Minibinder replacements against a Paenibacillus thioesterase domain

A methionine, set in a loop between a pair of glycines and a proline, marked the binding site on this thioesterase domain-containing protein from Paenibacillus. The starting binder was a helical miniprotein of 79 residues. All structures and binding outcomes here were computed, and none was measured experimentally.

Target sequence: MKLFCFPYAGGSATVYQKWNKYLAGSVDLCPVELAGRGVRSRIPLYNDFKKMVEDVFINIKPQILEGSYAFYGHSMGARLSFELANRILESGLSGPKFMFMSGCGAPDFEATRRPYHLLPYDEFKEKVAGLGGMPPEILNNDDIFNYYEPIIRSDFKNLETLTFRASYVPLAIDFVLMHGDQDSIPLANVEAWRNYTSRSCRIETFKGGHFFINYHEEQVTEVIKSVLLGYEV

Starting binder: REYYRRRFLRRLRAMDRIEKEFDEEITESDRSAVRVFRRIFEDGNNYSFLLFFFDDYFRALISELRERRRRRRRRRRRR

Here is the predicted structure of the unmutated complex.
């Protein structure tokens, strides 16, 4: 079964590169490269979240027509997988069999606050540092950080301007939620994803904060294998 | 650890070749960023975590250097 993987804000397809050593031979790992980063660094960053969803849909459509598949997304990537599943179903195509949604609260808990994407450079860097997804060696070097800064800022903008739709219909897709026990996202916000599926919804908890996926690759991939290989039985 | 250390070293060696190949296109800002990655490698920390940041940056830099070369060649042809 193909597993399409979507990165967190500022991330690229390489976020999931380490998973190959655990998934090879069991799961067909398909990391998705978003515009404006990695091998697509010369393609303009997206103007809004809907354009991100459309670009990904166009790029994966031939592959999702080939058979059963699943989604994995962390933070921004989890929200992207949810919006993409809705877009796929609205086209009359078969959706994913499973959605692994990591480090993300349900859409109804989006707060109206001063948006991170509007912060001045130094305050923005401090916010990025506080999230814990980027090593200090990168954060403390502007020649490198300046490559990432517009990508992260654009991704934050697209998430922060994405509007909640009251018309979401529960998806006929099994949800597997992943949550760090020290993540600042309240567990109740994660649990609310249950209202967005008509099928099963379960929560797997890991030690660590928001970026637990960077430190627990073996445990995360073992859950994925257990679910996807158990489906085939 | 040693697996990721070897992979990082291979990336740095590949970057040495790219710096030589694109000597006319590479800027001092680009060289400064590459020097930071060399320093990170020499400090011996966190190779696994840092490798994917290097791969992102490196792939983007190569793409940019190739475009700068194409623009330079088009300008020469038009003259």
């Amino acid at each position: 079964m193909k597993l399409f993987c979507f990165p967190y804000a500022g991330g690229s397809a390489t976020v999931y590169q380490k998973w190959n050593k655990y998934l090879a031979g069991s799961v067909d790992l398909c990391p998705v490269e978003l515009a404006g980063r990695g091998v697509r660094s010369r393609i303009p960053l997206y103007n809004d979240f809907k354009k991100m969803v459309e670009d990904v849909f166009i790029n994966i459509k031939p592959q999702i027509l080939e058979g059963s598949y699943a989604f994995y997304g962390h933070s921004m990537g989890a929200r992207l997988s949810f919006e993409l599943a809705n877009r796929i179903l609205e086209s009359g195509l078969s959706g994913p069999k499973f959605m692994f949604m990591s480090g993300c609260g349900a859409p109804d808990f989006e707060a109206t606050r001063r948006p991170y994407h509007l912060l001045p450079y130094d305050e923005f860097k401090e916010k990025v540092a506080g999230l814990g997804g980027m090593p200090p060696e990168i954060l403390n070097n502007d020649d490198i950080f300046n490559y990432y800064e517009p990508i992260i800022r654009s991704d934050f903008k697209n998430l922060e301007t994405l509007t909640f739709r009251a018309s979401y219909v529960p998806l006929a897709i099994d949800f597997v939620l992943m949550h760090g026990d020290q993540d600042s996202i309240p567990l109740a916000n994660v649990e609310a994803w249950r209202n967005y599926t008509s099928r099963s919804c379960r929560i797997e908890t890991f030690k660590g904060g928001h970026f637990f996926i960077n430190y627990h690759e073996e445990q995360v991939t073992e859950v994925i294998k257990s679910v996807l290989l158990g489906y085939e039985v | 650890r040693e697996y990721y250390r070897r992979r990082f070293l291979r990336r740095l060696r590949a970057m040495d070749r790219i710096e030589k190949e694109f000597d006319e296109e590479i800027t001092e800002s680009d060289r400064s960023a590459v020097r930071v990655f060399r320093r990170i490698f020499e400090d011996g920390n966190n190779y696994s975590f840092l490798l994917f940041f290097f791969d992102d940056y490196f792939r983007a830099l190569i793409s940019e250097l190739r475009e700068r070369r194409r623009r330079r060649r088009r300008r020469r042809r038009r003259r």

In the starting model, the binder's second helix lay against target residues E137 to I144. Its third helix ran from target P135, past T14 and Y147, to R42.

1. With D to S at position 55, in the third helix, the binder was predicted to track the starting design closely. The aspartate had only grazed target T14 and Q17, and serine made no lasting contact, so there was apparently little to lose. The starting design remained the current lead.

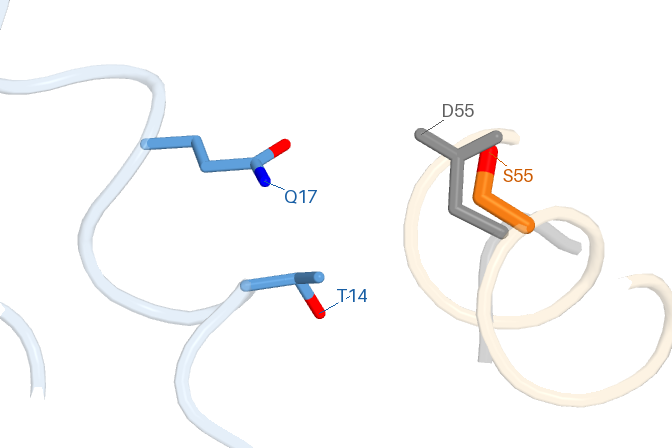
D to S at position 55 near target T14 and Q17, with the old side chain gray, the new one orange and target residues blue. Each close-up shows one of several predicted models, with close polar atoms joined by dashes; a bond that most other predictions lack is treated as absent in the text.

2. In the presence of F to Y at position 49, predicted binding appeared enhanced. Early in the third helix, the phenylalanine had rested on target P135 and N214. Tyrosine kept P135 and both packed against and hydrogen-bonded to target Y215, suggesting that a ring with a polar tip suited this spot. Binder D55 and D56 also gained hydrogen bonds. This mutant became the current lead.

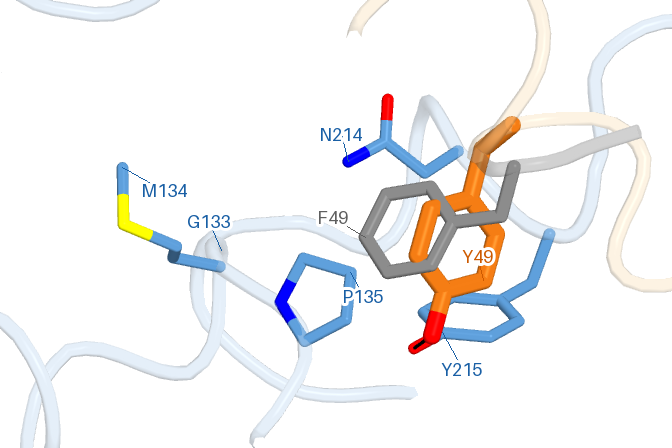
F to Y at position 49, with target P135, N214 and Y215.

3. The mutant with R to N at position 59 engaged the target more strongly in the model than the current lead did. Arginine had lain against target T14 and V39, whereas asparagine settled on G38 and V39, and binder S63 reached target R42. A short, neutral side chain may have fitted better beside a target loop already bearing R37 and R42. The replacement was carried forward.

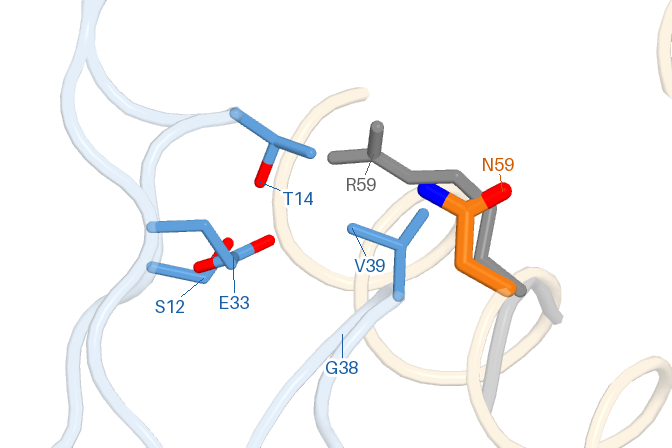
R to N at position 59, with target T14, G38 and V39.

4. For F to L at position 53, the short version was likely far worse binding. The phenylalanine had sat among target M134, P135, I138 and Y148, with its backbone hydrogen-bonded to Y148. Leucine kept the P135 and Y148 contacts but lost M134 and I138, presumably because it was too small to span this hydrophobic pocket. Phenylalanine stayed.

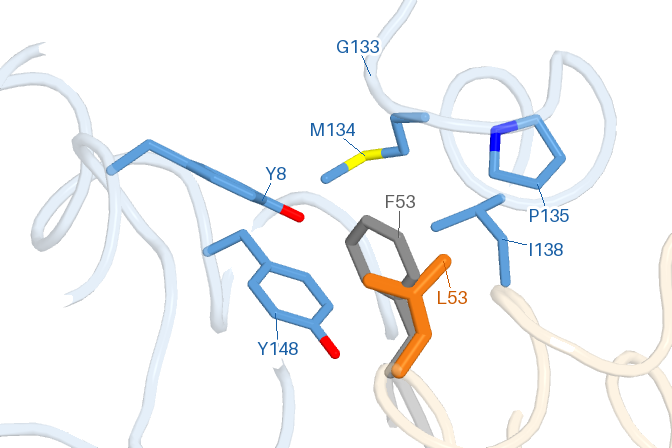
F to L at position 53, with target M134, P135, I138 and Y148.

5. With E to Q at position 67, the binder was expected to fall far short of the current lead. Glutamate, farther along the third helix, had formed a salt bridge with target R42. Glutamine still lay against that arginine and hydrogen-bonded to it. Since the two side chains are nearly the same shape, the lost charge was the probable cause, and the mutant was dropped.

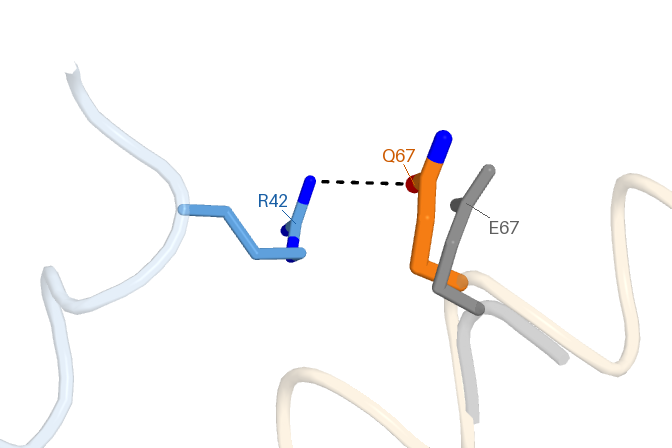
E to Q at position 67, with target R42.

6. Given D to T at position 56, modelled binding appeared diminished. Aspartate had touched target S12 and hydrogen-bonded to Y147 and the backbone of G38. Threonine instead bonded to target S12 and T14 and packed on Y148. That exchange did not clearly explain the loss, though a side chain branched next to the backbone can sit poorly in a helix. Aspartate was retained.

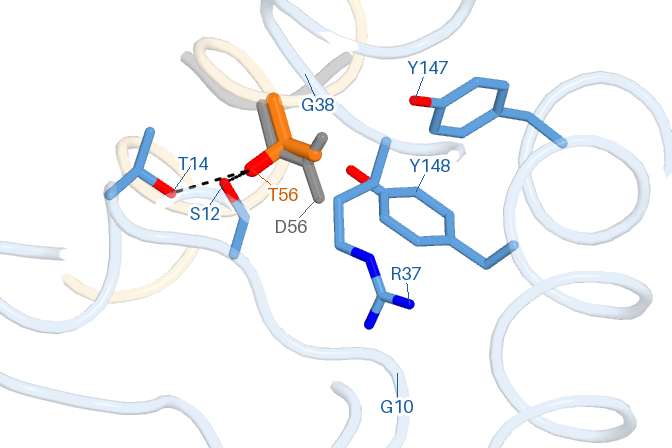
D to T at position 56, with target S12, T14, G38, Y147 and Y148.

7. The mutant carrying Y to L at position 49 was predicted to engage the target less strongly than the current lead. Leucine still met target P135 and N214 but no longer reached Y215. Its shorter reach and lack of a hydroxyl could both have mattered, and tyrosine stayed.

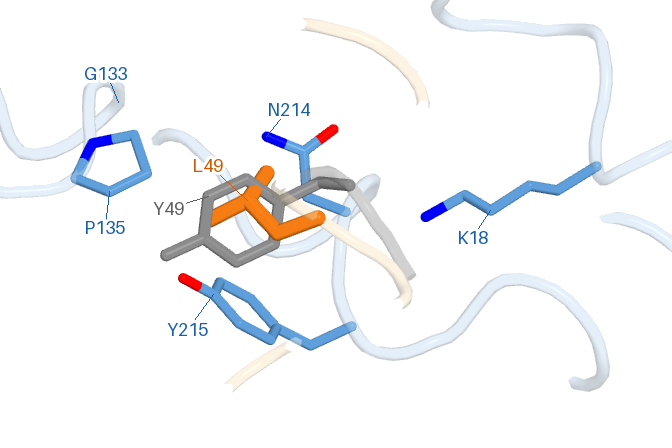
Y to L at position 49, with target P135, N214 and Y215.

8. For F to P at position 52, the prediction was likely better binding. Phenylalanine had packed on target T14, V15 and N214. Proline touched T14 and Q17 and preserved the backbone hydrogen bond to T14. Binder N46 and L50 picked up target E137, while binder Y49 left target Y215 and binder S29 lost its bond to target D143. Proline usually disrupts helices, but this near the start of one it may have helped set the backbone. The mutant became the current lead.

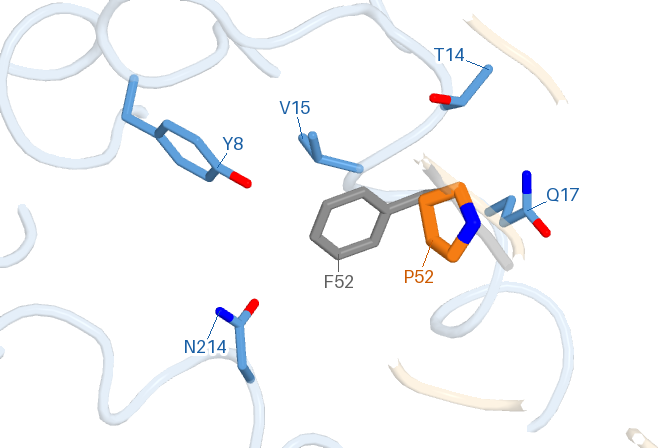
F to P at position 52, with target T14, V15, Q17 and N214.

9. With F to Y at position 53, the binder was computed to keep pace with the current lead. Tyrosine preserved all the phenylalanine's contacts and added hydrogen bonds to target Y8 and the G133 backbone. These perhaps only repaid the cost of taking a hydroxyl out of water. The replacement was not kept.

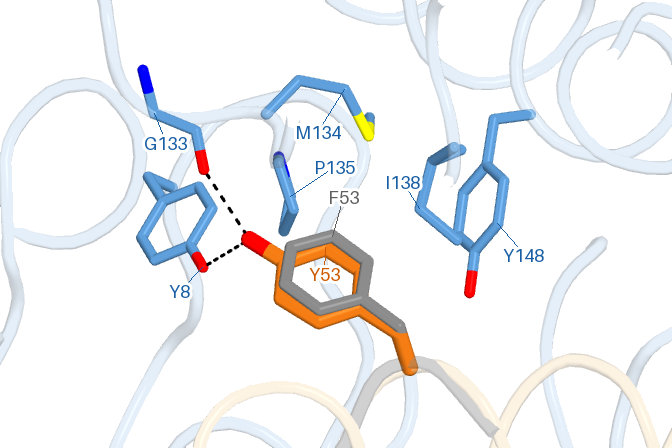
F to Y at position 53, with target Y8, G133, M134, P135, I138 and Y148.

10. In the presence of E to D at position 64, predicted binding appeared unaffected. Glutamate had made a second salt bridge to target R42, which the shorter aspartate scarcely reached. That bridge seemed dispensable, at least with the negative charge still nearby and binder E67 in place. The current lead stood.

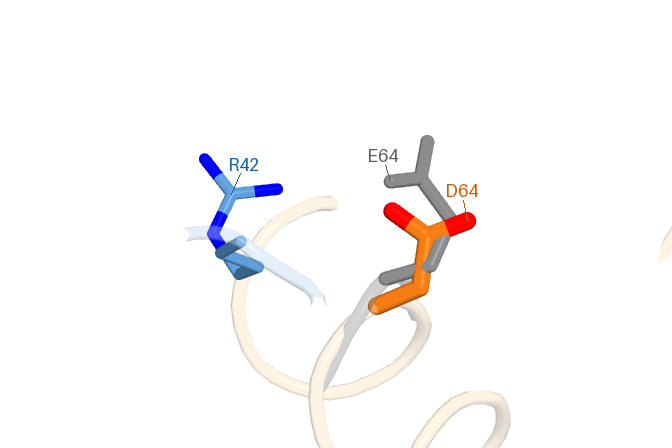
E to D at position 64, with target R42.

11. The mutant with D to S at position 56 engaged the modelled target about as strongly as the current lead did. Serine gave up target S12 and G38 but hydrogen-bonded to Y147 through both side chain and backbone. A negative charge therefore seemed unnecessary here, although with no gain the aspartate remained.

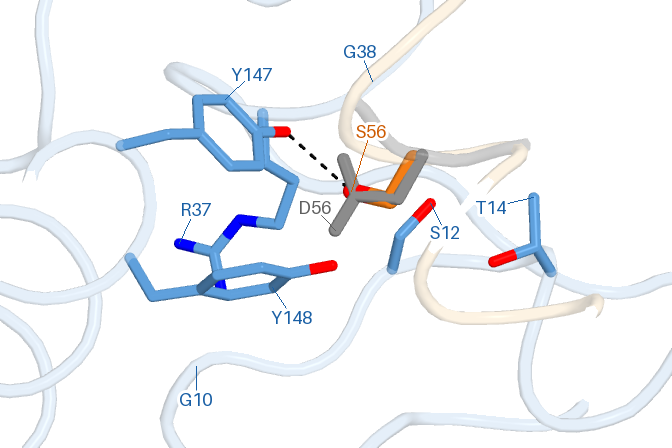
D to S at position 56, with target S12, G38 and Y147.

12. For Y to F at position 57, the forecast was likely worse binding. Both rings packed on target Y147, and the missing hydroxyl had made no evident hydrogen bond to the target. The contacts left this result unexplained, and tyrosine was kept.

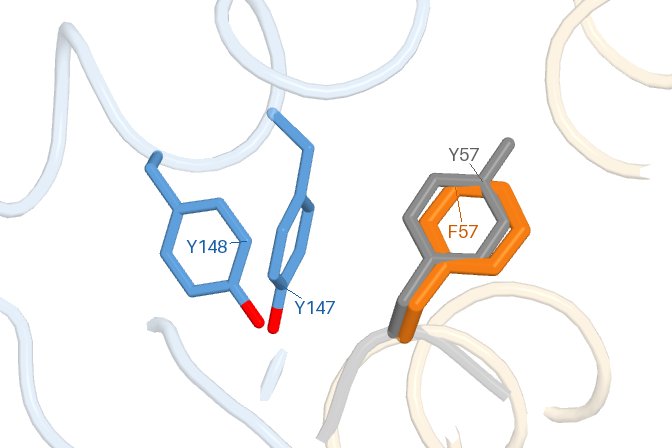
Y to F at position 57, with target Y147 and Y148.

13. With F to I at position 53, the binder was predicted to underperform the current lead. Isoleucine held on to target Y148 but lost M134, P135 and I138. As with leucine, an aliphatic side chain apparently could not fill the space that either aromatic ring had. Phenylalanine again stayed.

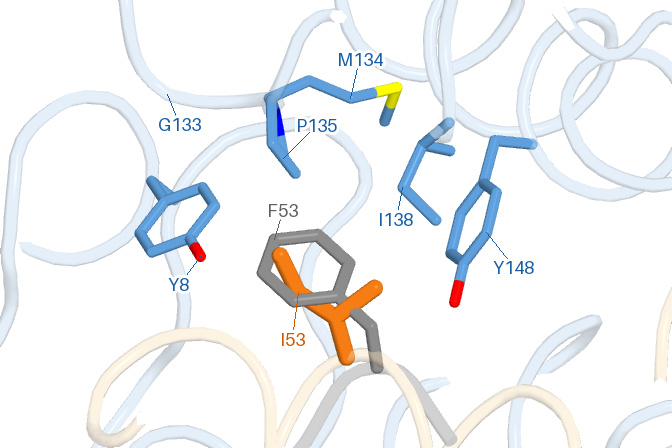
F to I at position 53, with target M134, P135, I138 and Y148.

14. Given F to L at position 37, in the second helix, computed binding appeared diminished. Both side chains rested on target I144, though binder N46 lost its hydrogen bond to target E137. That bond had also vanished in neutral mutants, so reduced hydrophobic bulk was a likelier, if unproven, cause. The mutant was set aside.

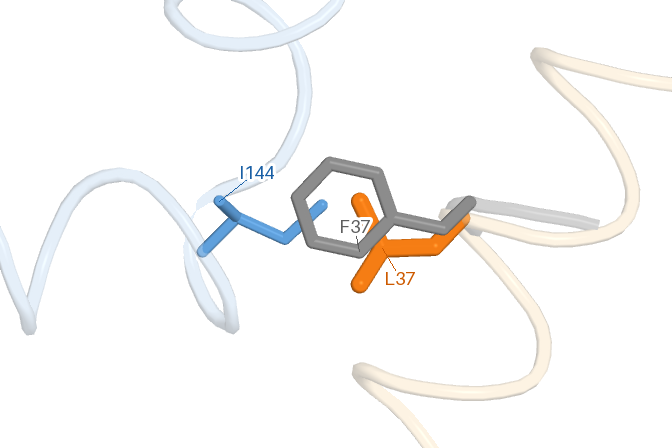
F to L at position 37, with target I144.

15. The mutant with D to M at position 56 was predicted to engage the target about as strongly as the current lead. Methionine traded the aspartate's hydrogen bonds for packing on target G11, S12, R37, Y147, Y148 and I151. The broader contact may simply have offset the lost polar bonds, and the replacement was not adopted.

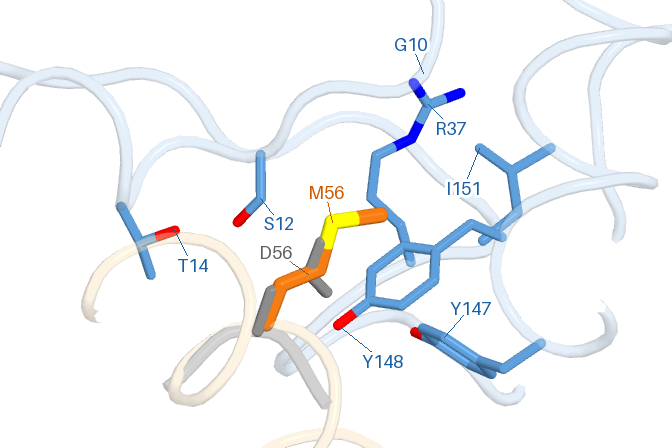
D to M at position 56, with target S12, R37, Y147, Y148 and I151.

The best design overall was mutant 8, combining F to Y at position 49, R to N at position 59 and F to P at position 52. It was predicted to bind far better than the starting design, through a confidently modelled interface.

Final binder: REYYRRRFLRRLRAMDRIEKEFDEEITESDRSAVRVFRRIFEDGNNYSYLLPFFDDYFNALISELRERRRRRRRRRRRR

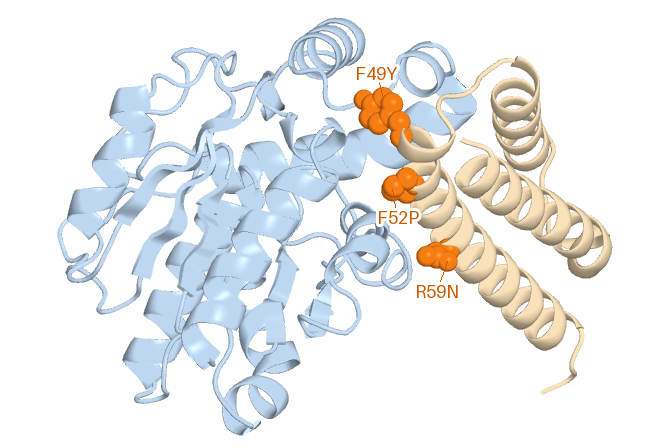
The final complex, with the target pale blue, the binder pale orange and the side chains that differ from the start as orange spheres.

For this target, the predictions favored two anchors above all: an aromatic ring at binder position 53, among target M134, P135, I138 and Y148, and a glutamate at binder position 67, paired with target R42. Around these, they favored tyrosine at 49 over target P135, proline at 52 beside target T14, a short neutral asparagine at 59 against target G38 and V39, tyrosine at 57 on target Y147, and phenylalanine at 37 on target I144. Binder position 55 tolerated serine, 64 aspartate, and 56 either serine or methionine. They argued most strongly against leucine at 53 and glutamine at 67, and also against isoleucine at 53, leucine at 37 or 49, threonine at 56 and phenylalanine at 57.